# Side-chain changes in a minibinder against Rhizobium HigA

The target was HigA, the antitoxin of a Rhizobium HigAB toxin-antitoxin module: MFASDTSQELQNENEYRAALAEIRPYFEGEPDEGSDEAARFRMLFILIENYEAEHYPAVPAKATKTR

The starting design was a 94-residue minibinder: SLRREVERLADKQIARRKNLSPEERRVIKEIAVEAVLRVLEHEIPEPGIVHEHVRVAKEVIARNPGLDAEQRHRVTMNSMLAVGAILIELERQQ

The site combined a hydrophobic patch on the target (Phe27, Pro31, Phe41, Phe45 and Ile48) with nearby glutamates (Glu28, Glu30, Glu49 and Glu52). The binder faced it with helices 3 and 4, the end of helix 1 and adjoining loops. All structures and binding outcomes described here were computed, not measured.

## Helix 1 and the target's Glu30

Changing arginine 16 to glutamine and histidine 42 to isoleucine rendered the binder less sticky toward the target in the prediction. Arg16 had formed a salt bridge with the target's Glu30, whereas His42 had no stable contact. The variant could not be placed reliably. Losing the charge pair was a plausible cause, but the changes were not separated.

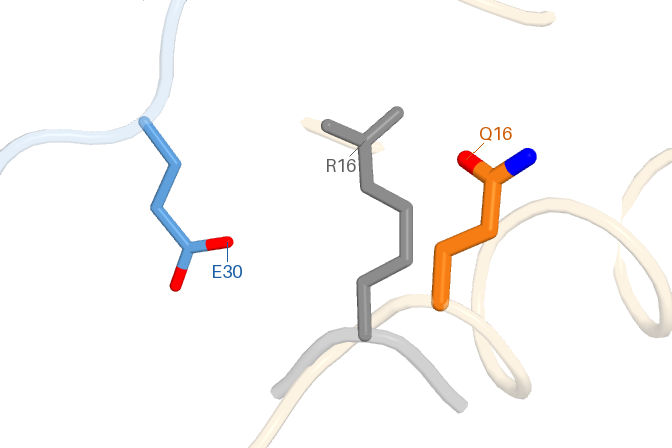
Arginine 16 to glutamine near the target's Glu30, with the old side chain in gray, the new one in orange and target residues in blue. The close-ups each come from a single predicted structure, whose polar contacts are dashed; the description keeps to bonds found in a majority of the models.

## Helices 3 and 4 against the aromatic patch

Following the change of alanine 85 to glutamate, the binder was expected to bind far less tightly. Ala85, in helix 4, had grazed the target's Phe27, and the variant had no dependable pose. A larger, charged side chain probably fitted poorly beside this ring and its acidic neighbors.

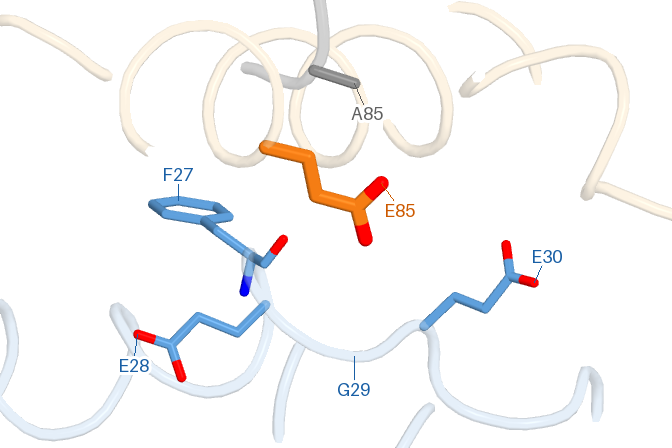
Alanine 85 to glutamate, with the target's Phe27, Glu28, Gly29 and Glu30.

For valine 54 to isoleucine, the short version was much worse predicted binding. Val54, in helix 3, had packed against the target's Phe45 and Glu49. That a single added carbon left the binding mode uncertain suggested there was little spare room.

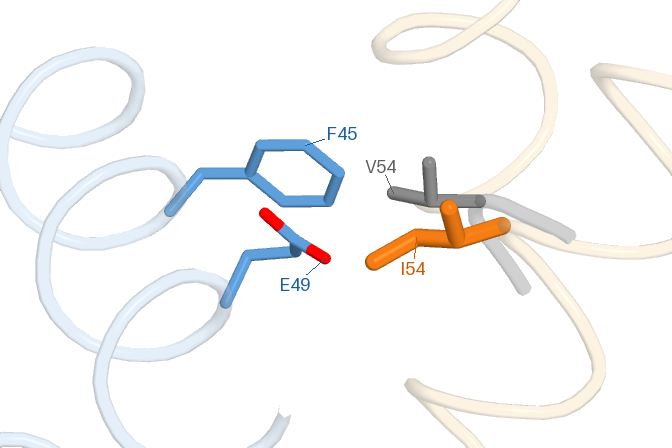
Valine 54 to isoleucine, laid onto the earlier design's pose, with the target's Phe45 and Glu49.

The variant combining arginine 55 to tyrosine with isoleucine 88 to tyrosine greatly underperformed the running best in modelled binding. Arg55 had rested on the target's Ala58, and Ile88 on its Glu28. No reliable complex emerged, and either bulky ring could have been responsible.

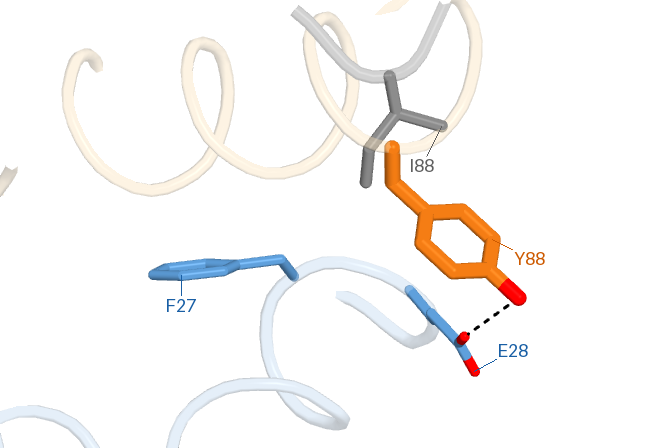
Isoleucine 88 to tyrosine, with the target's Phe27 and Glu28.

The takeaway for glutamate 41 to alanine with isoleucine 88 to valine was that computed binding deteriorated. Binder position 41, in helix 2, had no consistent contact in either form. The shorter Val88 lost the packing on the target's Glu28, making it the likelier cause, although it was not tested alone.

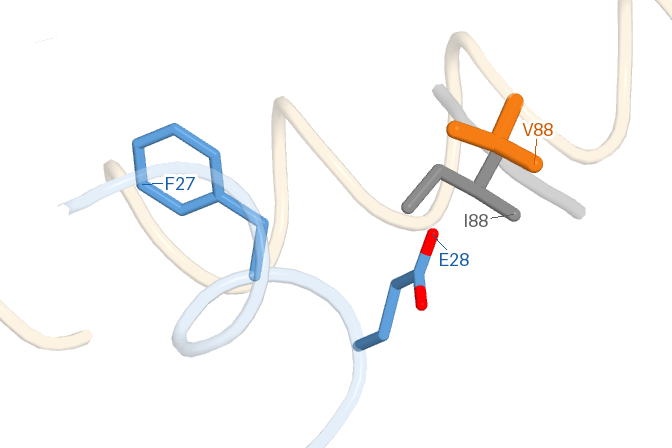
Isoleucine 88 to valine, with the target's Phe27 and Glu28.

Changing leucine 81 to valine made the binder far less sticky in the model. Leu81 had reached from helix 4 to the target's Phe27, Pro31 and Phe41, and the variant lacked a trustworthy pose. Valine, shorter and less suited to helices, probably left this hydrophobic space underfilled.

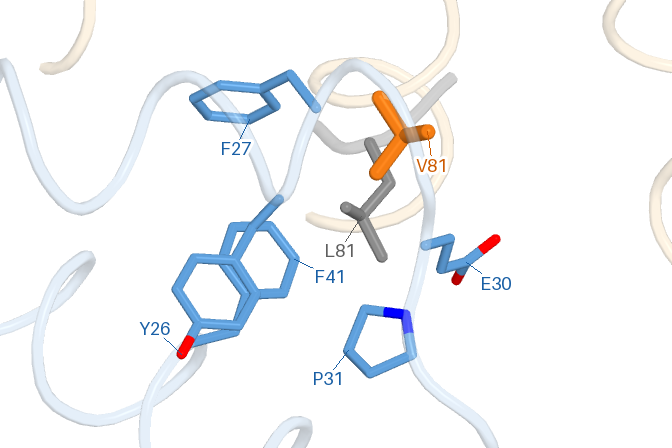
Leucine 81 to valine, with the target's Tyr26, Phe27, Glu30, Pro31 and Phe41.

## The outer surface and helix 4

After arginine 3 was changed to glutamate, the binder was predicted to bind about as tightly as the running best. Neither side chain at this helix 1 position engaged the target steadily, which probably explained the tolerance of a reversed charge. Arg3 was retained.

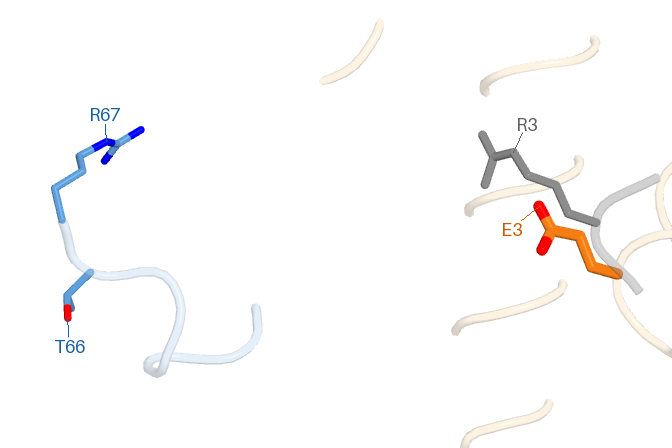
Arginine 3 to glutamate, with the target's Thr66 and Arg67.

Glycine 84 to asparagine, in short, gave much worse predicted binding. Gly84 had lightly touched the target's Phe27, and the variant could not be positioned with confidence. The absence of a side chain may have been what let helix 4 lie close to that ring.

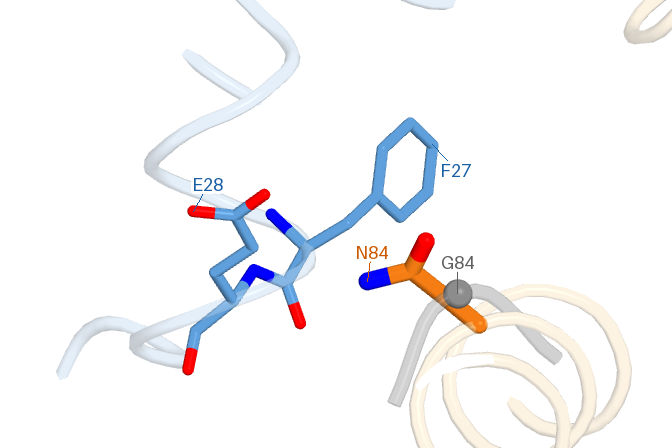
Glycine 84 to asparagine, with the target's Phe27 and Glu28.

The modelled binding of the arginine 63 to tyrosine variant roughly paralleled the running best. This helix 3 position made no lasting target contact before or after, so the new ring apparently had nothing to pack against. The change was not kept.

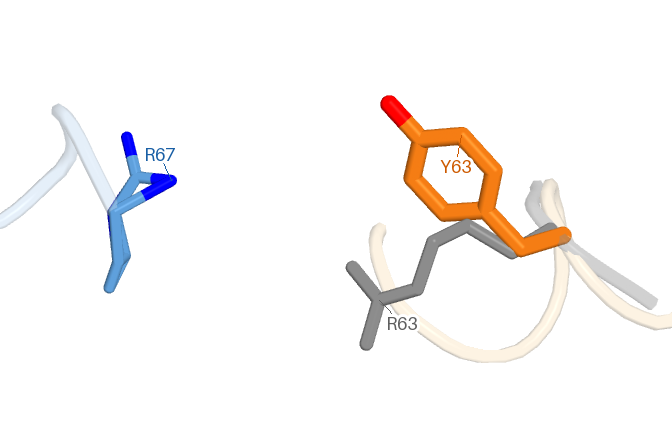
Arginine 63 to tyrosine, with the target's Arg67.

## Charges around the interface

With arginine 16 to glutamate and glutamate 30 to lysine, computed binding deteriorated. The salt bridge to the target's Glu30 gave way to a glancing contact between like charges, and the binder's Glu52 lost its packing on the target's Ala58. Binder position 30 had no steady contact in either form. Repulsion at position 16 was a reasonable but unisolated explanation.

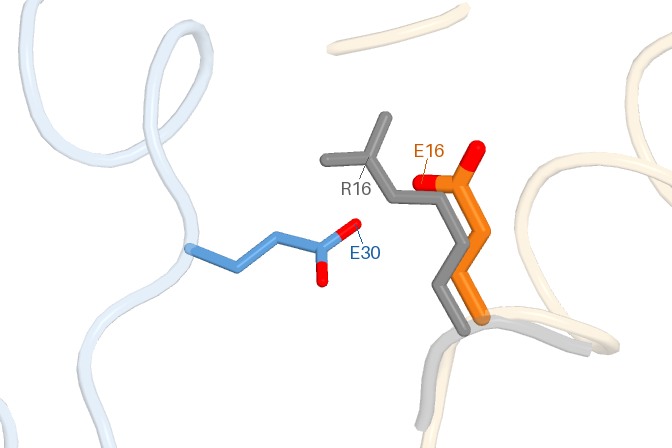
Arginine 16 to glutamate, with the target's Glu30.

Changing valine 50 to lysine was predicted to leave the binder far less sticky. Val50, in helix 3, had packed on the target's Phe45, Ile48 and Glu49, while its backbone hydrogen-bonded to the target's Glu52. No credible pose remained. Despite the nearby acids, a long, charged side chain seemed unsuited to this snug, largely nonpolar spot.

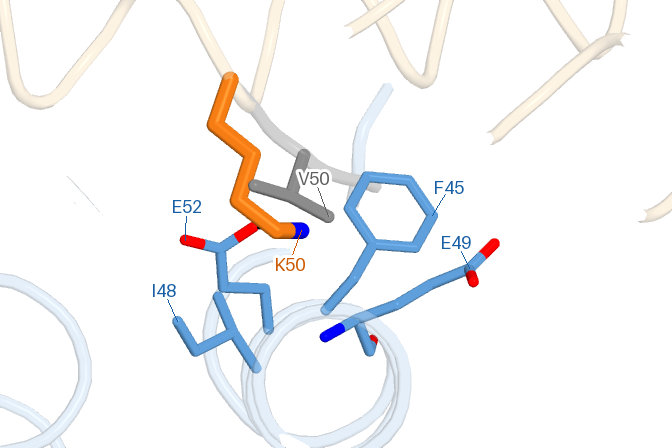
Valine 50 to lysine, with the target's Phe45, Ile48, Glu49 and Glu52.

## Packing around the target's Phe45

Following methionine 80 to phenylalanine, the binder was expected to bind more tightly. Met80, in helix 4, had packed on the target's Phe27 and Phe45. Phe80 kept both and also reached Phe41, plausibly filling the aromatic cluster more fully in this background. This variant became the running best.

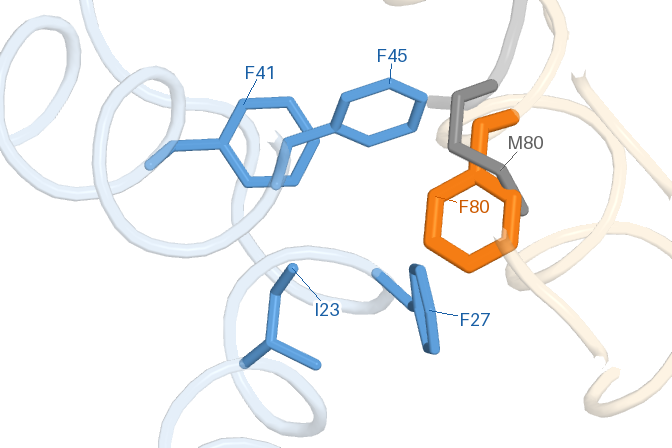
Methionine 80 to phenylalanine, with the target's Ile23, Phe27, Phe41 and Phe45.

For arginine 16 to lysine with valine 50 to isoleucine, the short version was worse predicted binding. Arg16 now only brushed the target's Glu30, and Lys16 had no regular contact. Ile50 preserved the contacts of valine, and the binder's His51 gained packing on the target's Ala58. These small shifts did not clearly explain the decline, and neither change was kept.

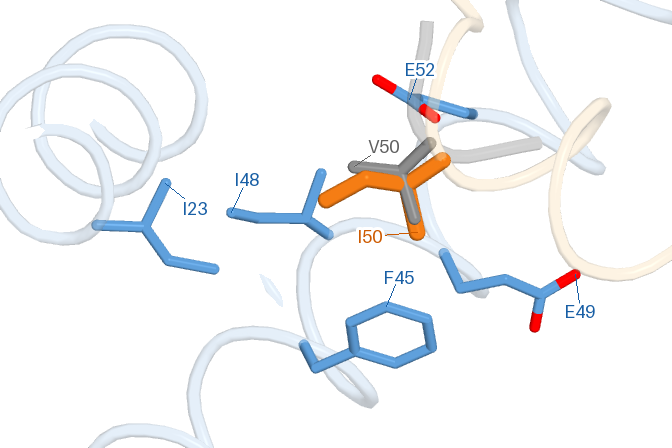
Valine 50 to isoleucine, with the target's Ile23, Phe45, Ile48, Glu49 and Glu52.

## Helix 1 and the loop before helix 3

The variant combining glutamine 13 to arginine with proline 47 to glutamate outperformed the running best in modelled binding. Pro47 had packed only on the target's Tyr56. Glu47 kept that contact, packed on the target's Tyr16 and Arg17, and formed a backbone hydrogen bond with Tyr16 and a salt bridge with Arg17. Arg13 lightly touched the target's Phe27 and Glu30, where Gln13 had made no stable contact.

The surroundings shifted too. The binder's Glu46, His53 and Leu81 gained packing on the target's Leu20, Phe45 and Pro31, respectively. Its Gly48 and Ile49 lost their backbone hydrogen bonds to the target's Glu52, and its own Glu52 left the target's Ala58. The new loop contacts offered a plausible explanation, but neither change could be credited alone. Both were carried forward.

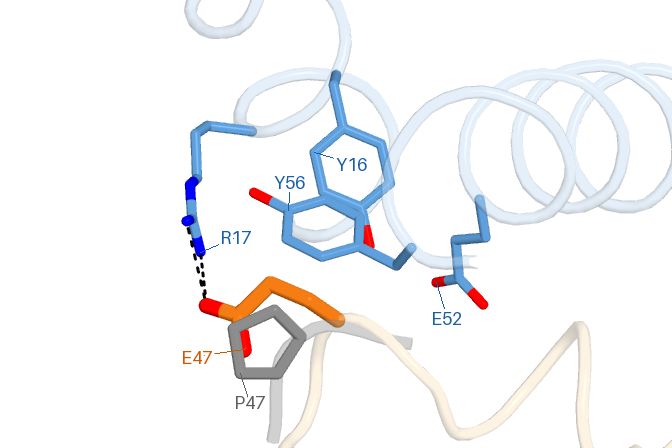
Proline 47 to glutamate, with the target's Tyr16, Arg17, Glu52 and Tyr56.

The takeaway for glutamate 43 to lysine was that predicted binding held about steady. Neither residue at this loop position contacted the target consistently, so its charge appeared to matter little. Glu43 was retained.

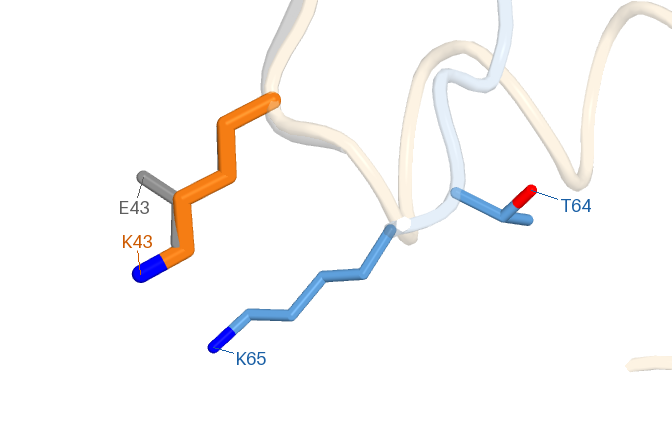
Glutamate 43 to lysine, with the target's Thr64 and Lys65.

## Helix 4 beside the target's Arg42

Changing histidine 73 to asparagine and phenylalanine 80 to methionine rendered the binder stickier in the prediction. His73 had packed on and hydrogen-bonded to the target's Arg42, which Asn73 only skimmed. The restored Met80 reached the target's Phe27, Phe41 and Phe45, as Phe80 had, suggesting that a ring was not required in this background. The contacts did not account for the gain, and the changes were not separated. Both were kept.

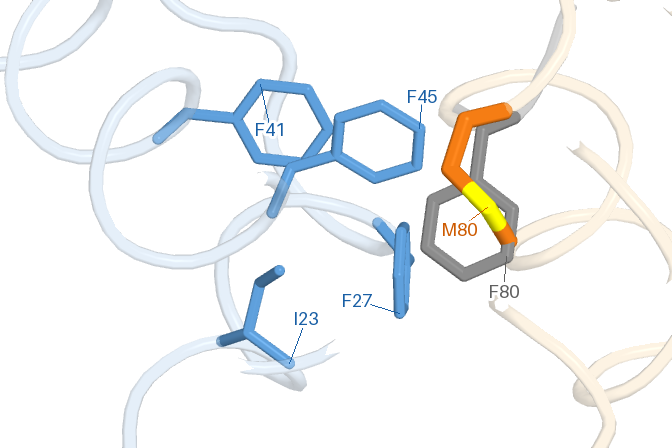
Phenylalanine 80 to methionine, with the target's Ile23, Phe27, Phe41 and Phe45.

## The resulting design

That variant was the overall best: SLRREVERLADKRIARRKNLSPEERRVIKEIAVEAVLRVLEHEIPEEGIVHEHVRVAKEVIARNPGLDAEQRNRVTMNSMLAVGAILIELERQQ

It differed from the start by glutamine 13 to arginine, proline 47 to glutamate and histidine 73 to asparagine. Its predicted binding was far better, with a confidently modelled interface.

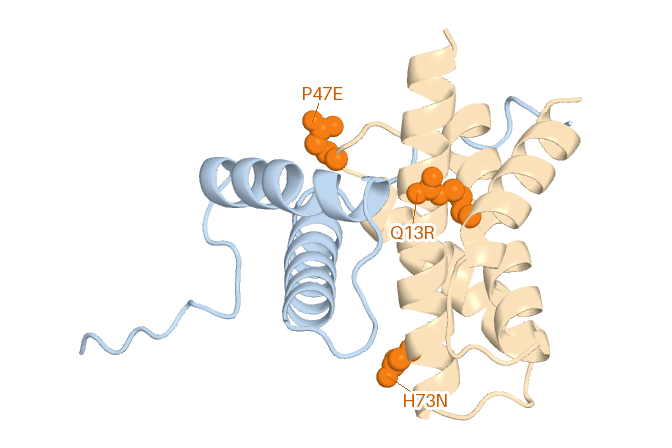
The whole final complex, with the target in pale blue, the binder in pale orange and the side chains that differ from the start as orange spheres.

## What the target wants from a binder

The predictions favored closely fitted hydrophobic side chains over the target's Phe27, Phe41 and Phe45: valine at binder positions 50 and 54, leucine at 81, and methionine or phenylalanine at 80, depending on the background. Thr76 and Met77 supported this core but were not varied. Positions 84 and 85 appeared to need small residues, and both variants that replaced Ile88 fared worse, though each carried another change.

Around the core, the favored design paired complementary charges, with the binder's Glu47, Arg17 and Arg92 meeting the target's Arg17, Glu30 and Glu28, respectively. The binder's Arg13 hydrogen-bonded to the backbone of the target's Phe27, and its His51 to the target's Glu49 and Glu52. Every variant replacing the binder's Arg16 was predicted to bind less well, again alongside other changes.

The predictions argued against charge at binder positions 50 and 85, added bulk at 54 and 84, and a shorter side chain at 81. The changes tried at positions 3, 43 and 63, outside the steady contacts, made little difference.